# Variants of a minibinder against the dioxygenase BphC

The target was the manganese-dependent 2,3-dihydroxybiphenyl 1,2-dioxygenase (BphC) from Geobacillus genomosp. 3.

Target sequence: MTAEIAKFGHIALITPNLEKSVWFFRDIVGLEEVDRQGDTIFLRAWGDWEHHTLSLTPGNRARVDHIAWRTKRPEDVETFAEQLKAKGTEVQWIEPGEEKGQGKAIRFRLPNGYPFEIYYDVEKPKAPEGKKSRLKNNVYRPSYGIAPRRIDHVNVWTTNPSEIHQWLKDNMGFKMREYIRLNNGFVAGGWMSVTPLVHDIGVMVDPKGQPNRLHHFAYYLDNVTDILRAADILREHDITIEMGGPGRHGISQAFFLYVKDPGSGHRLELFSGGYLIFDPDWEPIEWQEHELQEGLIWYGPEMKPGGPMDDTTEC

Starting binder sequence: SPEVRQMLQRIEQLLQRARERIERGDLDEAIEELLRALREILQALREALERNPEDERVREMLYQLLWAIALARLFIRRGDYDEAIRFLMELLREILQALEEALES

Predicted structure:
């Protein structure tokens, strides 16, 4: 059996202002604080069947400790480790419990330096005493905050997206779903997945030539109108909505809203709608250079320098 | 390399002309000068990559430049000339720095 990735599981972020980042993600966004280990705080979207989907660790500046992918089978972690080592990738083993709520894992860097983790064993959410839902899977939407259902995808920037697209295809089984091709044939960006989502990961060229920056990670909201409620919550707390408001992507066809964590500057996308791909013979959609406006912003926010089109944090 | 030095000289000349047009309020003309400069740099990078396809640094500069030009066109399409100009001037400054570092190696 070929080793397989099942999903984007969680992202571990470093923040220079832990208290502000926790306020933003726990209290405004409405992620449940599920655990602590040392100075690290673990959070989860209410609908994810995982111990955590986000961790926050204090540090000198905004960074990404790792982007984590769950395997389909427990033995796949060891198989990935063997395959990566055979190709010359340095692999670090993480012992069970070294990351709270998680069994053994491997950590490694992609050719451009993205910090990835692959794991399987993970503690599952438990309802607080007396609060077990009759819906049986212990999911319970909080009555406060934006309260997204699940983590959805990550988008990262690099100097040569095609190299990383190929690496993800060859080493982790990702399939291209949509991509941007410029007039000269250069592929400037690609949206890839192992799930029915249009993307579990997007990889685009960095307009400043940096090798490994995090553009955003995304949480999914069940209803498109939840994006509007999210905008109201953010506005109530005087948190800037990037580009002036929510909009819709042509790529994925999803509604979105971009907001930076005020504690770290890491960008969160609130994401809703979008189509799903169940057909094994799906052909990738190509967006050409003259279609960039519609592919990126079908309608809504204004594209300006100094925002999501050219500014982001490092990995 | 003599080709890199010639490119630096052309970039500096085009930047100076663009600054003069910006000071005079000729924003459309300044943008055209900047885009012309970027296209000339693009062609030189392509030729360098054809001569040495394994030059990763040149390839990365080419990809950065191609995408940045595409973004600049999006900004111009909206009529945000001041913002497009700031973006293009910053890009050219960064390319000059990268080319200067290449000369030192």
């Amino acid at each position: 059996m070929t080793a397989e990735i099942a999903k984007f599981g969680h992202i571990a972020l470093i923040t220079p202002n832990l208290e502000k980042s926790v306020w933003f993600f726990r209290d405004i966004v409405g992620l449940e604080e599920v655990d602590r280990q040392g100075d690290t705080i673990f959070l989860r979207a209410w609908g994810d069947w995982e111990h955590h989907t986000l961790s926050l660790t204090p540090g000198n500046r905004a960074r990404v400790d790792h982007i984590a992918w769950r395997t389909k089978r427990p033995e796949d972690v060891e198989t990935f480790a063997e395959q990566l080592k055979a190709k010359g990738t340095e692999v670090q083993w993480i012992e069970p419990g070294e990351e709270k709520g998680q069994g053994k894992a491997i950590r490694f860097r992609l050719p451009n330096g993205y910090p990835f983790e692959i794991y399987y064993d993970v503690e599952k959410p438990k309802a607080p005493e007396g609060k077990k839902s009759r819906l049986k899977n212990n999911v319970y939407r909080p009555s406060y905050g934006i309260a997204p259902r699940r983590i959805d995808h990550v988008n990262v920037w690099t100097t040569n997206p095609s190299e990383i697209h190929q690496w993800l295809k060859d080493n982790m089984g990702f399939k291209m779903r949509e991509y941007i091709r410029l007039n000269n044939g250069f592929v400037a960006g690609g949206w890839m997945s192992v799930t029915p989502l249009v993307h579990d990961i997007g990889v685009m060229v960095d307009p400043k030539g940096q090798p490994n920056r995090l553009h955003h990670f995304a949480y999914y909201l069940d209803n498109v109108t939840d994006i509007l409620r999210a905008a109201d919550i953010l506005r109530e707390h005087d948190i800037t909505i990037e580009m002036g408001g929510p909009g819709r992507h042509g790529i994925s066809q999803a509604f979105f809203l971009y907001v930076k964590d005020p504690g770290s500057g890491h960008r969160l996308e609130l994401f809703s709608g979008g189509y799903l791909i169940f057909d094994p013979d799906w052909e990738p959609i190509e967006w050409q250079e003259h279609e960039l406006q519609e592919g990126l912003i079908w309608y809504g926010p204004e594209m300006k320098p100094g925002g999501p089109m050219d500014d982001t944090t490092e990995c | 390399s003599p080709e890199v030095r010639q490119m630096l000289q052309r970039i500096e000349q085009l930047l100076q002309r663009a600054r003069e047009r910006i000071e005079r309020g000729d924003l459309d003309e300044a943008i055209e000068e900047l885009l012309r400069a970027l296209r000339e740099i693009l062609q030189a990078l392509r030729e360098a990559l054809e001569r040495n396809p394994e030059d990763e640094r040149v390839r990365e500069m080419l990809y950065q430049l191609l995408w940045a030009i595409a973004l600049a066109r999006l900004f111009i399409r909206r009529g945000d000339y001041d913002e497009a100009i700031r973006f293009l001037m910053e890009l050219l400054r960064e390319i000059l720095q990268a080319l200067e570092e290449a000369l030192e190696s």

Nothing was measured at the bench; all structures and effects on binding were computed predictions.

Round 1. With p.Phe75Ile, predicted binding stayed about level with the starting design. Phe75, on binder helix 3, had rested against Lys304, Pro305 and Met309 in a target loop. Isoleucine kept the proline and methionine but lost the lysine. Elsewhere, binder Trp67 gained contact with target Ile180 and a hydrogen bond to the Val205 backbone, and binder Glu94 reached target Lys208. The aromatic ring seemed dispensable, but the starting design remained the parent sequence.

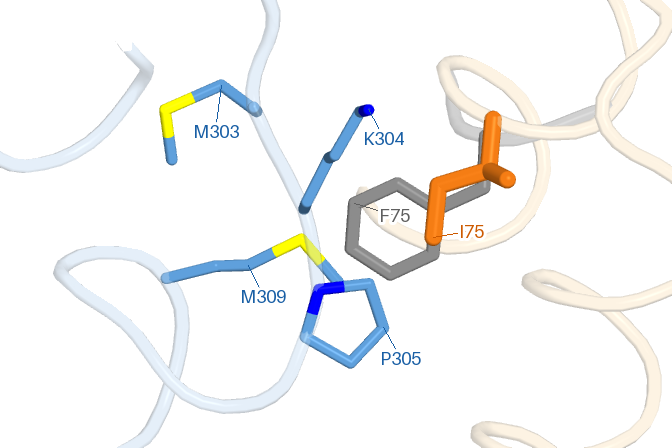
Close-up of p.Phe75Ile, with the old side chain gray, the new one orange, and target Met303, Lys304, Pro305 and Met309 blue. Each close-up shows one of several predicted models, with close polar atoms joined by dashes; the description keeps to bonds found in a majority of the models.

Round 2. The p.Arg73Tyr variant, built from the parent sequence, was predicted to be a far weaker binder. Arg73, on binder helix 3, had formed a salt bridge with target Glu289, and with tyrosine there the binder could not be placed reliably. A neutral ring cannot supply that charge pairing, which may explain the loss. The edit was dropped.

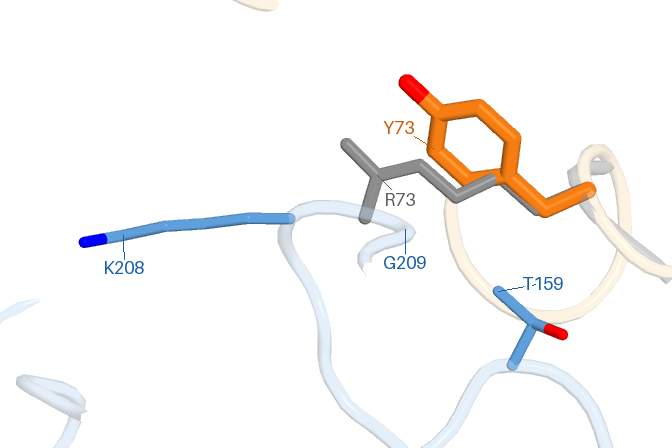
The p.Arg73Tyr site, with the old binder superimposed on the new pose and target Thr159, Lys208 and Gly209 drawn.

Round 3. Once p.Phe75Asn was introduced, binding was expected to fall far below that of the parent sequence. The binder's phenylalanine had covered target Lys304, Pro305 and Met309, whereas the asparagine variant gave no trustworthy complex. A short polar amide was probably a poor partner for this largely nonpolar patch, and the edit was discarded.

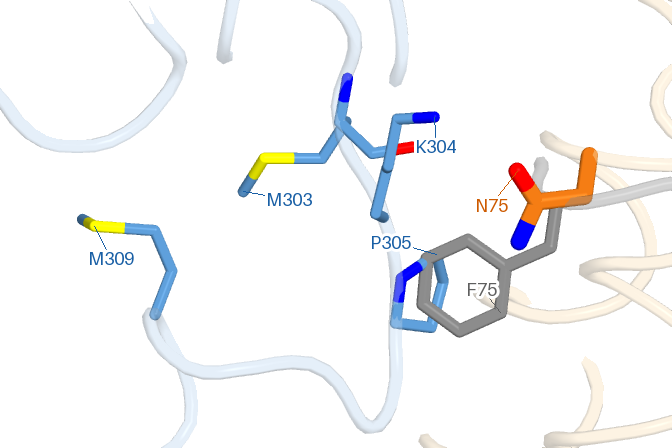
The p.Phe75Asn site beside target Met303, Lys304, Pro305 and Met309.

Round 4. The edit p.Phe75Leu was predicted to be an improvement. Of the phenylalanine's target partners, Lys304, Pro305 and Met309, leucine retained only Pro305 in this model, so the contacts did not explain the gain. Leucine is hydrophobic, unlike asparagine, and generally suits a helix better than isoleucine or phenylalanine, which may have helped. This variant became the parent sequence.

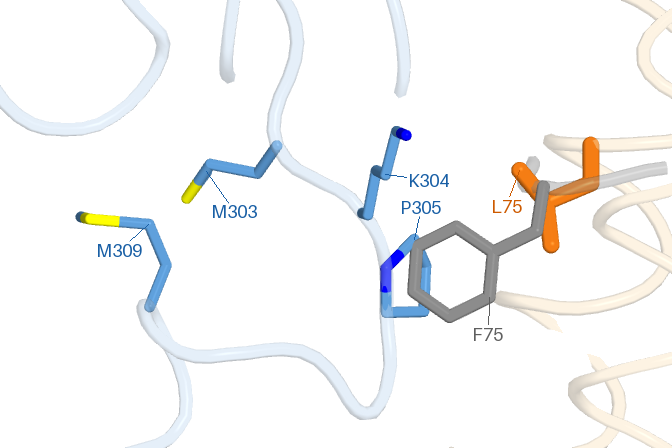
Close-up of p.Phe75Leu with target Met303, Lys304, Pro305 and Met309.

Round 5. Put simply, p.Tyr63Phe left the binder predicted to stick about as tightly as before. On binder helix 3, either ring lay against target Asn160 and Phe186, suggesting that the hydroxyl contributed little. Binder Leu74 picked up target Met303, while binder Glu83, on helix 4, lost target Lys304. The parent sequence kept its tyrosine.

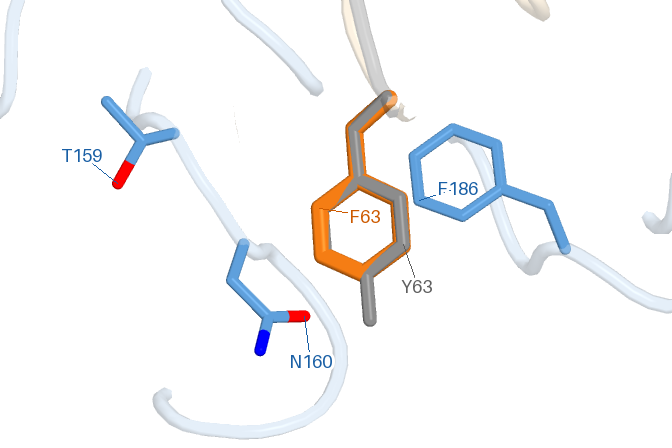
The p.Tyr63Phe site with target Thr159, Asn160 and Phe186.

Round 6. With p.Tyr63Trp, computed binding deteriorated sharply relative to the parent sequence. Tyrosine had fitted against target Asn160 and Phe186, but no dependable binding arrangement emerged for tryptophan. Since phenylalanine had been tolerated, the likeliest reading was that the site had room for a single ring and not a fused pair. The edit was set aside.

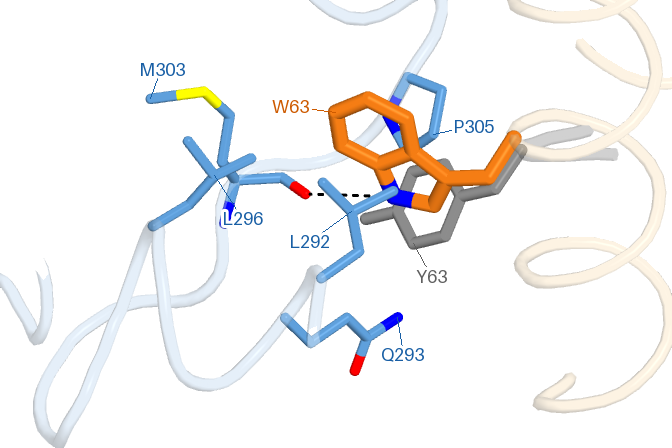
The p.Tyr63Trp site, with the old binder overlaid on the new pose and target Leu292, Gln293, Leu296, Met303 and Pro305 drawn.

Round 7. The p.Glu60Gly variant was modelled as neither stronger nor weaker than the parent sequence. Glu60, early in binder helix 3, had leaned on target Thr159 and hydrogen-bonded to it; glycine only grazed that residue. Binder Gln64 gained a hydrogen bond to the backbone of target Lys208, and binder Glu83 lost target Lys304. The glutamate's hydrogen bond appeared expendable, though the edit was not carried forward.

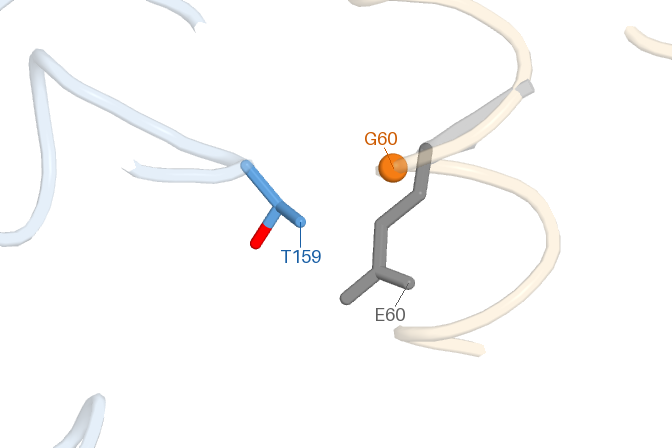
Close-up of p.Glu60Gly with target Thr159.

Round 8. Once p.Glu60Ala was made, binding was expected to increase over the parent sequence. Alanine gave up the hydrogen bond to target Thr159 but still nestled against it. Its methyl group plausibly offered packing and helix stability that glycine lacked, without the cost of confining a flexible, charged glutamate. The new parent sequence carried both Ala60 and Leu75.

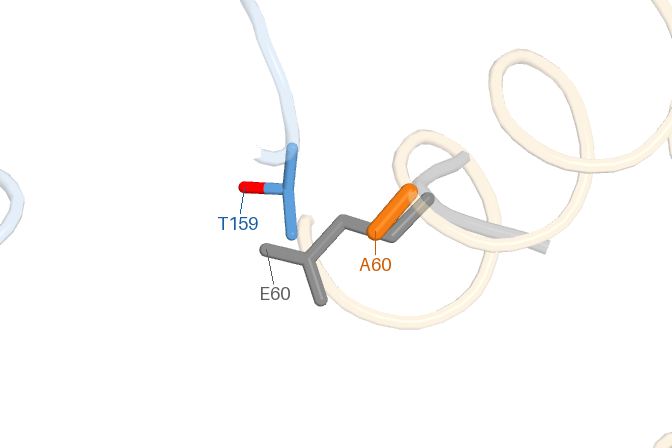
The p.Glu60Ala site beside target Thr159.

Round 9. The edit p.Leu74His was predicted to be a wash. In the parent sequence, Leu74 on helix 3 touched Leu292 and Gln293 of a target helix. Histidine lost Leu292 but stayed against Gln293 and hydrogen-bonded to it. Among other shifts, binder Tyr63 gained a hydrogen bond to target Asn160, while binder Leu71 and Leu75 both lost target Met309. The polar gains may only have offset the lost packing, and leucine was retained.

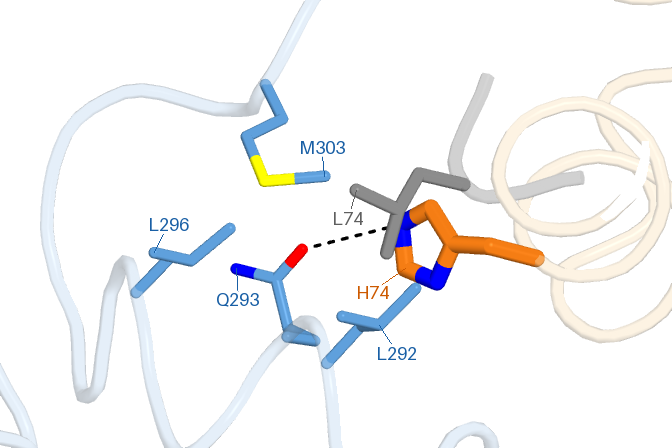
Close-up of p.Leu74His with target Leu292, Gln293, Leu296 and Met303.

Round 10. In short, p.Leu74Gln left the modelled grip on the target much as it was. Where leucine had packed against target Leu292 and Gln293, glutamine kept Leu292 and hydrogen-bonded to the Glu289 backbone. Binder Arg78 gained a hydrogen bond to target Gln293 but stopped packing against Glu302, and binder Leu71 and Leu75 again lost target Met309. This looked like another even trade, and the parent sequence stood.

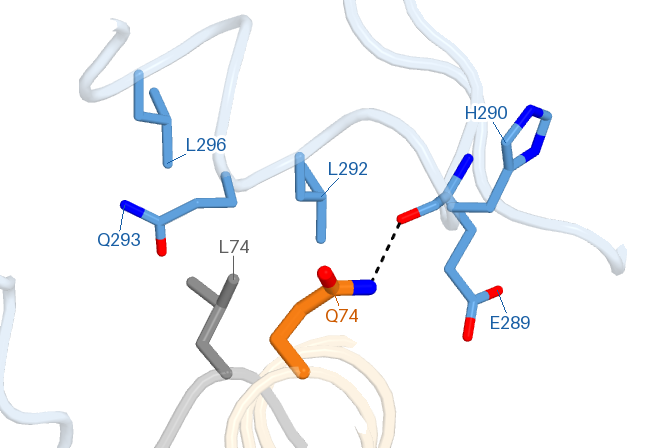
The p.Leu74Gln site with target Glu289, His290, Leu292, Gln293 and Leu296.

Round 11. With p.Arg59Leu, predicted binding deteriorated greatly relative to the parent sequence. Arg59, on binder helix 3, had only brushed target Asn160, yet the leucine variant had no convincing placement on the target. So slight a contact did not account for the result, although the arginine's charge or polarity may have mattered. The edit was rejected.

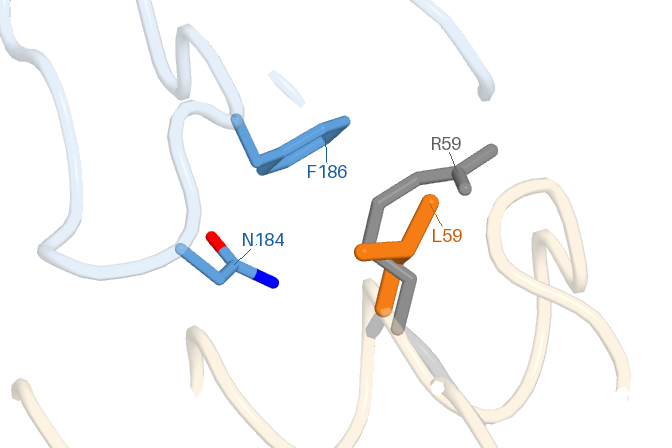
The p.Arg59Leu site, with the old binder superimposed on the new pose and target Asn184 and Phe186 drawn.

Round 12. The p.Leu74Met variant, built from the parent sequence, was predicted to be the stronger binder. Methionine preserved leucine's contacts with target Leu292 and Gln293 and extended to Met303, while binder Arg78 gained a hydrogen bond to target Gln293. The longer, flexible side chain seemed to add nonpolar packing without the sacrifices seen with histidine and glutamine. Met74 joined Ala60 and Leu75 in the parent sequence.

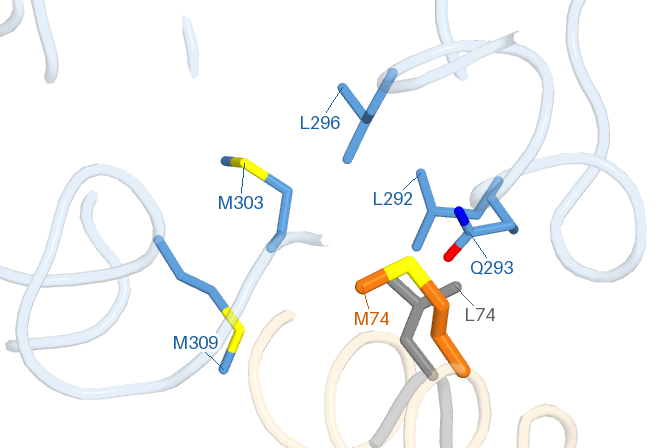
Close-up of p.Leu74Met with target Leu292, Gln293, Leu296, Met303 and Met309.

Round 13. Once p.Gln64Thr was introduced, binding was expected to stay roughly level with the parent sequence. Gln64, on binder helix 3, had lain along target loop residues Pro207, Lys208 and Gly209, hydrogen-bonding to the Pro207 backbone. Threonine kept only the packing against Pro207, and binder Ala60 lost target Thr159. The contacts did not explain why these losses cost so little. The edit was not kept.

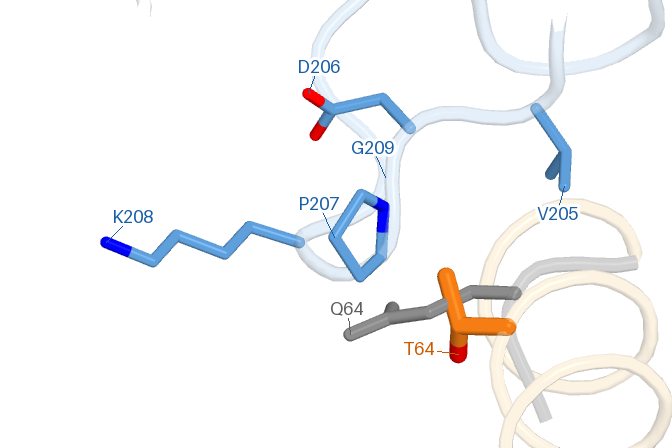
The p.Gln64Thr site beside target Val205, Asp206, Pro207, Lys208 and Gly209.

Round 14. The edit p.Met74Val was predicted to be a setback. Valine still touched target Leu292 and Gln293 but fell short of Met303, which binder Leu71 now contacted. Among other changes, binder Trp67 exchanged target Leu182 for Leu296, and binder Arg77 hydrogen-bonded to the backbone of target His290. Valine's shorter reach and poorer fit to a helix probably outweighed any compensation, and methionine stayed.

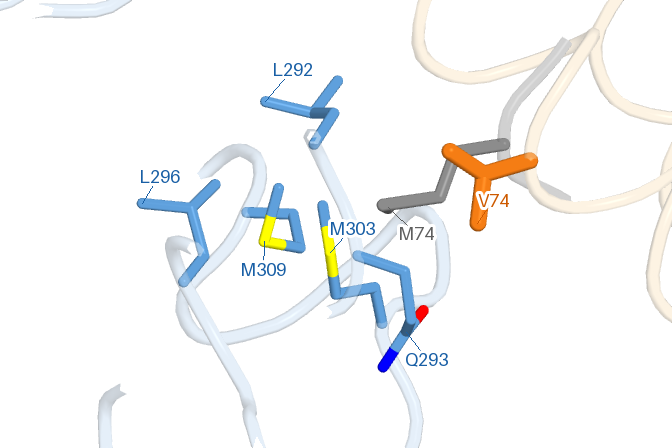
Close-up of p.Met74Val with target Leu292, Gln293, Leu296, Met303 and Met309.

The best design overall was that of round 12, combining p.Glu60Ala, p.Leu74Met and p.Phe75Leu. It was predicted to bind far better than the starting design, with a confidently modelled interface.

Final binder sequence: SPEVRQMLQRIEQLLQRARERIERGDLDEAIEELLRALREILQALREALERNPEDERVRAMLYQLLWAIALARMLIRRGDYDEAIRFLMELLREILQALEEALES

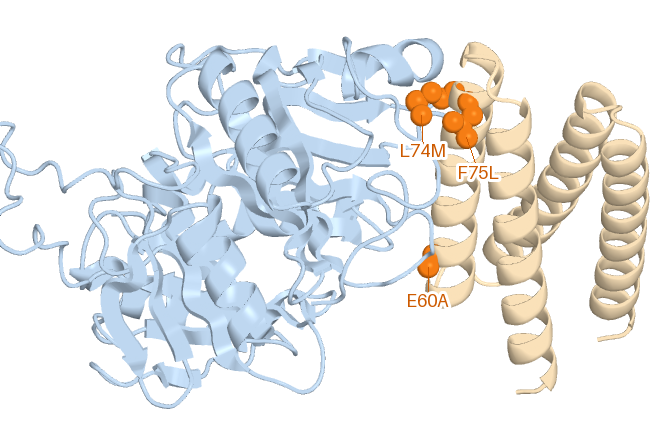
The whole final complex, with the target pale blue, the binder pale orange, and the side chains that differ from the start as orange spheres.

Binder helix 3 carried most of that interface. At its center, Trp67 lay against target Ile180, Leu182, Ala188, Met204, Val205, Pro207 and Leu292 and hydrogen-bonded to the Val205 backbone. Around it, binder Leu66 met target Asn184 and Phe186, Ala70 met target Leu182 and Glu289, and Leu71 met target Met309. Binder Arg78 formed a salt bridge with target Glu302, while Glu83 and Phe87 from helix 4 covered target Pro305. None of these binder positions was edited, so their importance was inferred from structure alone.

At the edited binder positions, the predictions favored a small, helix-forming alanine at 60 against target Thr159, a single aromatic ring at 63 against target Phe186, and arginine at 73 opposite target Glu289. They also favored a long, nonpolar methionine at 74 reaching target Met303, and leucine at 75 against target Pro305, while position 64 accepted glutamine or threonine. Polar side chains at 74 brought no net predicted gain over leucine, and valine fell behind methionine. The predictions weighed most heavily against tryptophan at 63, asparagine at 75, and the uncharged replacements tried for binder Arg59 and Arg73.